Interviewer: The target is a type II toxin-antitoxin system RelE/ParE family toxin from Actinomycetes, its residues written without a prefix: MELEPEVRDWLEQLPTERFATAAFYIDLLAEQGPLLSEPYTRQLDRKLRELRFHLDRQAVRVTYWIASGRRIVLLTVFVKTRRREDHAIERARRALAR

The starting antibody Fv, numbered sequentially along its heavy (H:) and light (L:) chains, is: VH: EVQLQQSGPELVKPGASVKISCKTSGYDFDDGALYWVKQSLGKSLEWIGGNSPEFDISTYKQFFKGKATLTVDKSSSTAYMELRSLTSEDSAVYYCARWMYDDDELSGFWGQGTSVTVSS VL: DIVMTQSQKFMSTSVGDRVSVTCKSSQNINNLLAWYQQKPGQSPKALIYSAKNRFSGVPDHFTGSGSGTDFTLTISNVQSADLAEYFCQQLSSVLKTFGGGTKLEIK

Designer: All structures and binding effects here are computed, and none has been tested experimentally.

Interviewer: If we swap in H:A33G, does the binder hold the target any differently?

Designer: Not really; predicted binding is about the same, so the starting design remains our reference. Glycine gives up alanine's contact with target L35, and H:Y35 loses its hydrogen bonds, but H:I57 now meets L35, perhaps compensating.

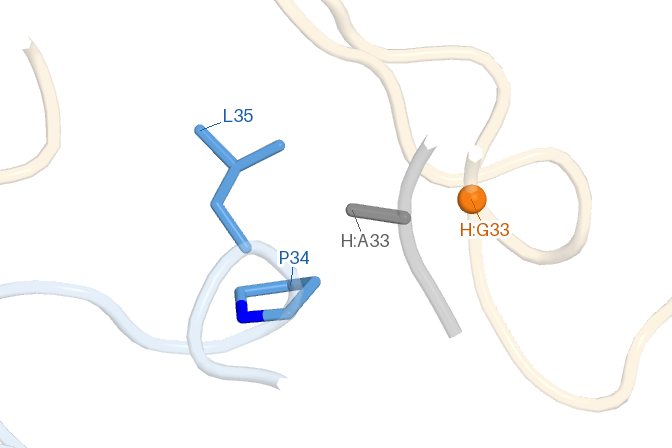
H:A33G near P34 and L35, with the old side chain gray, the new orange and target residues blue. Throughout, dashed lines are the polar contacts of just the one model drawn; the discussion ignores those that don't recur across predictions.

Interviewer: Does L:L33M push affinity up or down?

Designer: Neither, the predictions suggest. Both side chains only graze Y40, so this greasy swap in CDR-L1 has little to act on.

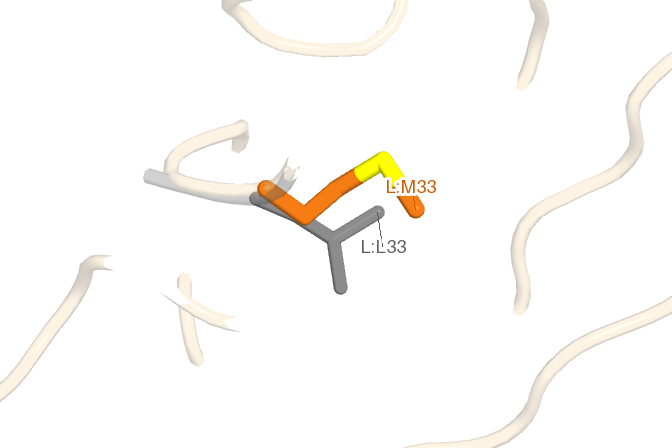
L:L33M, with no target residue close enough to draw.

Interviewer: Would H:Y101F help or hurt the interaction?

Designer: It is predicted to help, and becomes the reference. In CDR-H3, either ring lies against E38, P39, R42 and R52. Phenylalanine drops the hydrogen bonds to R52 and the P39 backbone, suggesting they are dispensable. Elsewhere, L:L91 gains a backbone hydrogen bond to Q32 while H:D104 loses two salt bridges, so the cause of the gain is unclear.

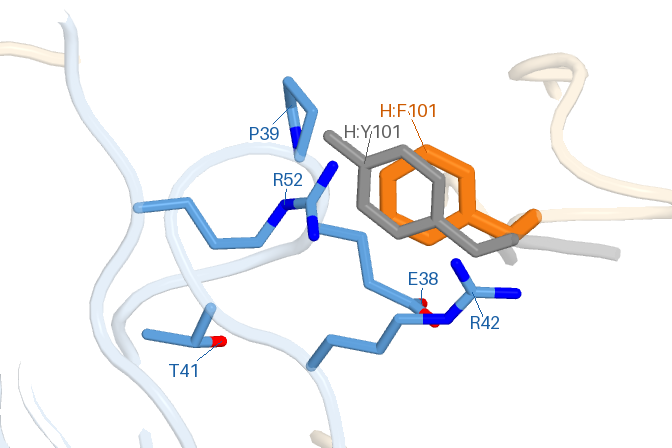
H:Y101F beside E38, P39, T41, R42 and R52.

Interviewer: Do H:G32P and L:L32R together compromise binding relative to the reference?

Designer: Yes, severely, in the model. Leucine in CDR-L1 nestles against F24, L28 and Y40; arginine loses L28 and brings charge to a hydrophobic patch. Proline hardly reaches the target but may distort CDR-H1, where H:D31 loses its salt bridge to R49 and H:A33 leaves L35. Either mutation could be responsible.

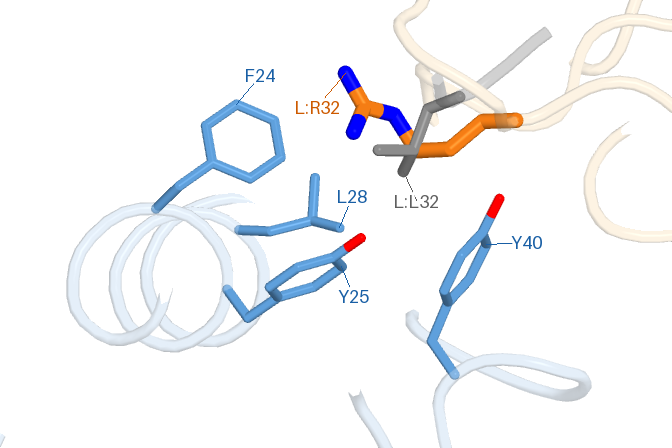
L:L32R beside F24, Y25, L28 and Y40.

Interviewer: Is H:F101L likely to be harmful?

Designer: No, likely neutral, and phenylalanine stays. Leucine covers the same residues and adds a backbone hydrogen bond to E38. Apparently a sizable hydrophobic side chain suffices without being aromatic.

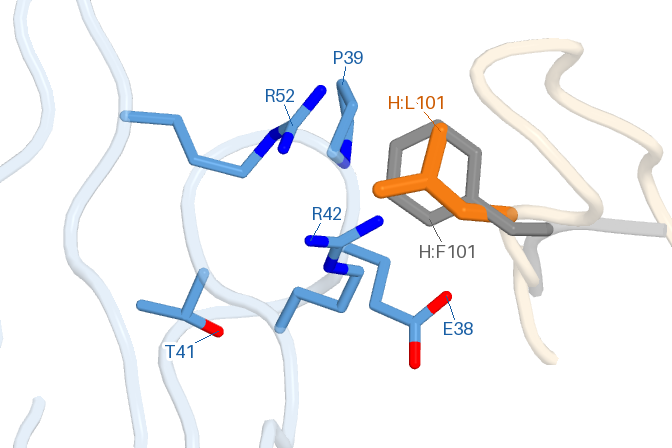
H:F101L beside E38, P39, T41, R42 and R52.

Interviewer: In which direction does H:F101R push binding?

Designer: Steeply downward, by prediction. Arginine forms a salt bridge with E38, but H:R98 loses its own. It also abandons the packing against P39, R42 and R52 and puts positive charge near R52, which probably outweighs the new pairing.

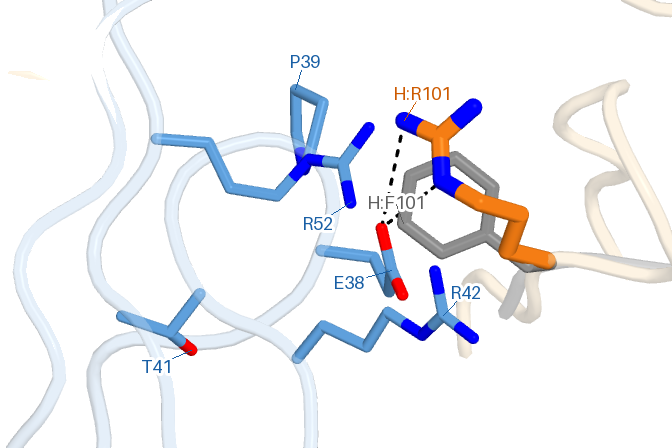
H:F101R beside E38, P39, T41, R42 and R52.

Interviewer: With L:V94Y, does the binder's grip change?

Designer: Yes, it is predicted to lose much of its hold. Valine in CDR-L3 fits against Q32 and L35. Tyrosine leaves L35 and hydrogen-bonds to the E31 backbone, while L:L91 and L:S92 lose their backbone bonds to Q32. The ring may be too bulky for this snug spot.

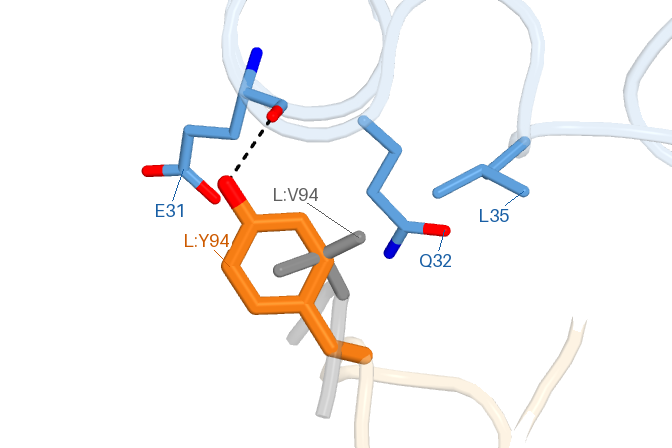
L:V94Y beside E31, Q32 and L35.

Interviewer: I'd welcome your opinion on whether H:F55Y with L:N30H moves affinity up or down.

Designer: Predicted affinity goes up, and both join H:Y101F in the reference. Tyrosine in CDR-H2 keeps phenylalanine's contacts with P34 and I66. Histidine, like asparagine, rests on F24, where a ring might fit better. L:K96 also gains a hydrogen bond to the L35 backbone. Neither mutation can be credited alone.

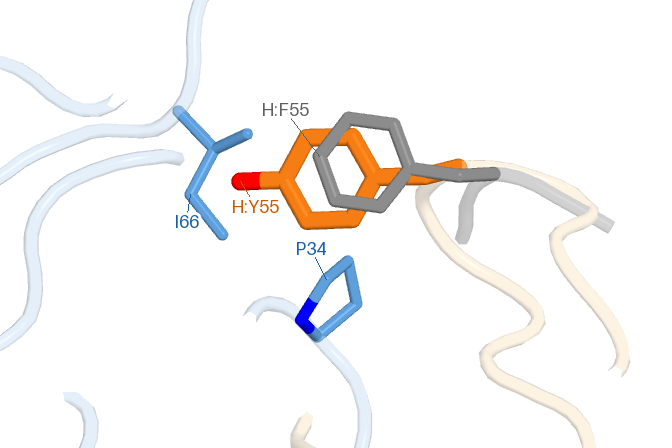
H:F55Y beside P34 and I66.

Interviewer: Would H:F101T help or hurt?

Designer: It is expected to hurt. Threonine hydrogen-bonds to E38 but seems too small to fill the space phenylalanine occupies, and H:W99 loses its E38 contact. New polar contacts from H:E54 to K47 and R49 apparently cannot compensate.

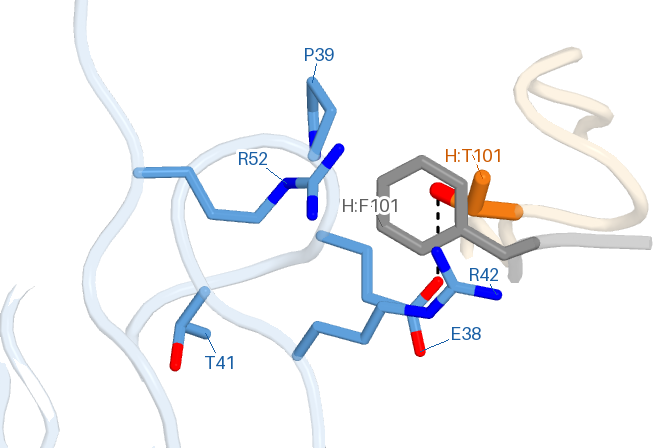
H:F101T beside E38, P39, T41, R42 and R52.

Interviewer: Does L:N31D compromise binding?

Designer: No, it roughly matches the reference in the model, and isn't adopted. Asparagine now only skims Y25, as does aspartate, so the added charge probably has little to engage.

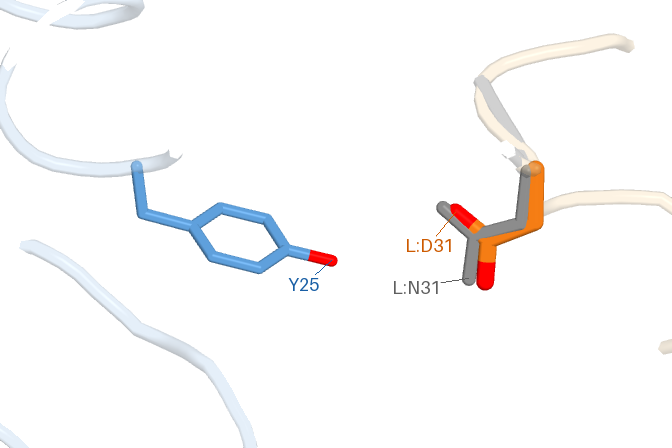
L:N31D near Y25.

Interviewer: Is combining H:S52H and H:F101Y likely to do harm?

Designer: Yes, it is likely harmful. Tyrosine restores the hydrogen bonds to P39 and R52, while histidine touches P34 as serine does. The larger histidine might crowd that spot, but the contacts show no clear cause, and this mutant can't separate the two mutations.

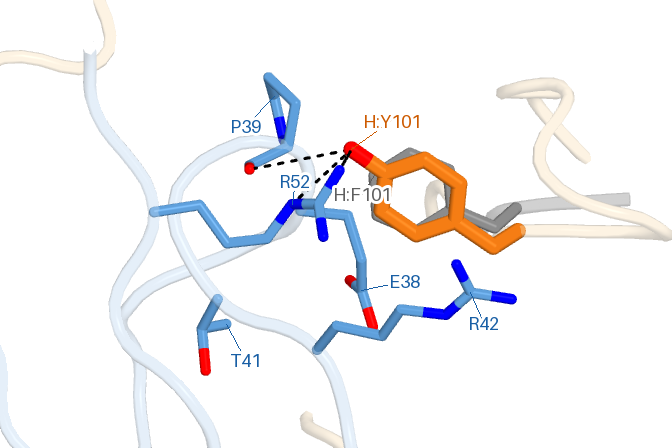
H:F101Y beside E38, P39, T41, R42 and R52.

Interviewer: Which way do H:G108N and L:S92L together push binding?

Designer: Downward, the model says. H:108 makes no lasting target contact either way. Leucine keeps serine's backbone bond to Q32 and adds contact with F24, but the hydrogen bonds from L:L91 to Q32 and L:K96 to L35 disappear. Disturbing that CDR-L3 network may be the cost, though either mutation could contribute.

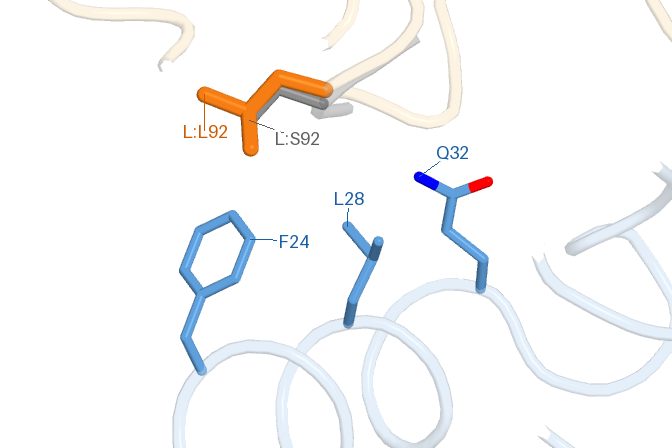
L:S92L beside F24, L28 and Q32.

Interviewer: If we swap in H:G50W, does the binder hold on differently?

Designer: Yes, its predicted hold weakens. Glycine in CDR-H2 scarcely reaches L35, whereas tryptophan presses against L35 and S37, and the binder shifts position. New polar contacts form with Q43 and R46, but H:A33 and H:Y35 lose their L35 contacts and H:D31 its salt bridge to R49. There seems to be too little room for the ring.

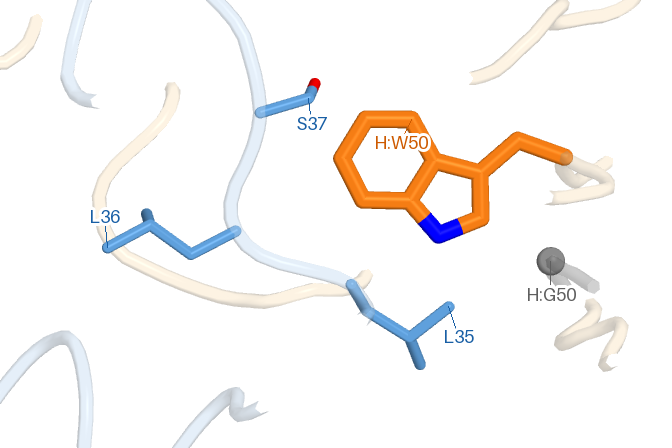
H:G50W beside L35, L36 and S37.

Interviewer: Does L:V94T send affinity up or down?

Designer: Down, as modeled. Threonine is about valine's size but more polar; it loses L35 and only brushes E31 and Q32. Since tyrosine also loses L35, this position appears to need both compactness and hydrophobicity.

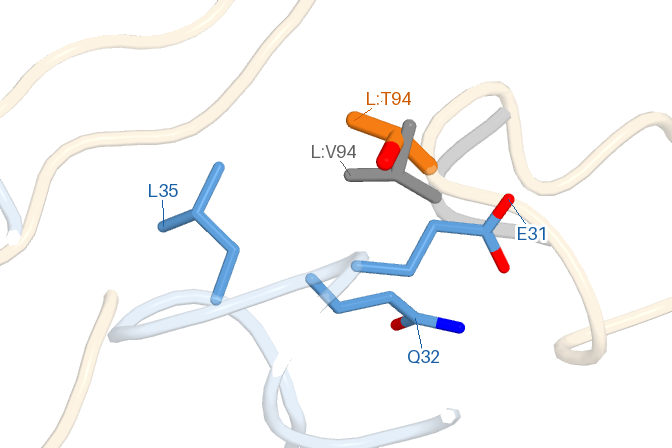
L:V94T beside E31, Q32 and L35.

Interviewer: Would H:F101Y with L:K52S help or hurt?

Designer: Neither, really; predicted binding is about level, and the reference stands. L:52 in CDR-L2 has no stable target contact with either residue, and tyrosine again adds its hydrogen bonds without evident benefit. Phenylalanine's earlier advantage may therefore depend on context, and H:S52H looks the likelier culprit in its pair.

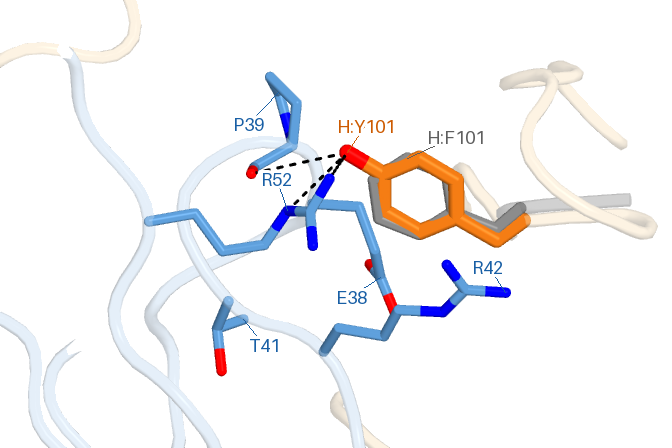
H:F101Y beside E38, P39, T41, R42 and R52.

Interviewer: Which design comes out best?

Designer: The one carrying H:Y101F, H:F55Y and L:N30H, which has a confidently modeled interface and is predicted to bind far better than the start: VH: EVQLQQSGPELVKPGASVKISCKTSGYDFDDGALYWVKQSLGKSLEWIGGNSPEYDISTYKQFFKGKATLTVDKSSSTAYMELRSLTSEDSAVYYCARWMFDDDELSGFWGQGTSVTVSS VL: DIVMTQSQKFMSTSVGDRVSVTCKSSQNIHNLLAWYQQKPGQSPKALIYSAKNRFSGVPDHFTGSGSGTDFTLTISNVQSADLAEYFCQQLSSVLKTFGGGTKLEIK

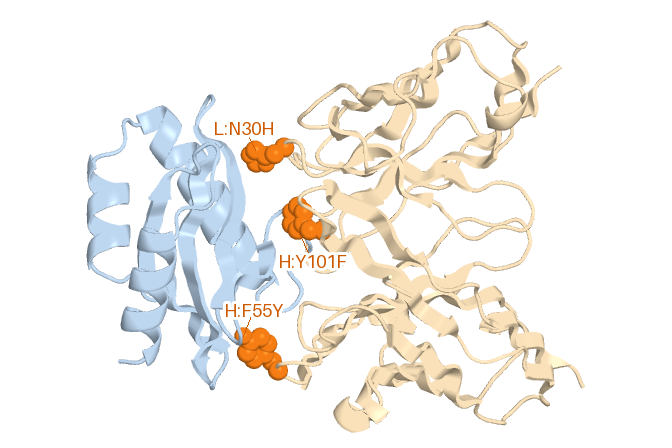
The final complex, with the target pale blue, the binder pale orange and side chains that differ from the start as orange spheres.

Interviewer: What does this target want from a binder?

Designer: The predictions favor close packing along the target loop from P34 to Y40. H:101 needs a sizable uncharged side chain, such as phenylalanine or leucine, and sometimes tyrosine does as well. H:W99 and H:L106 join it over E38 and P39. L:94 favors compact, hydrophobic valine against Q32 and L35. The best design also sets leucine at L:32 against F24, L28 and Y40, with rings at L:30 on F24 and at H:55 on P34 and I66.

Polar contacts worth preserving are the CDR-L3 hydrogen bonds to Q32, the bonds from H:Y35 and L:K96 to the L35 backbone, and the salt bridges from H:D31 to R49 and H:R98 to E38. The predictions argue against bulk at H:50, tyrosine or threonine at L:94, and positive charge or a small polar residue at H:101. Here, a new hydrogen bond or salt bridge does not appear to repay lost packing.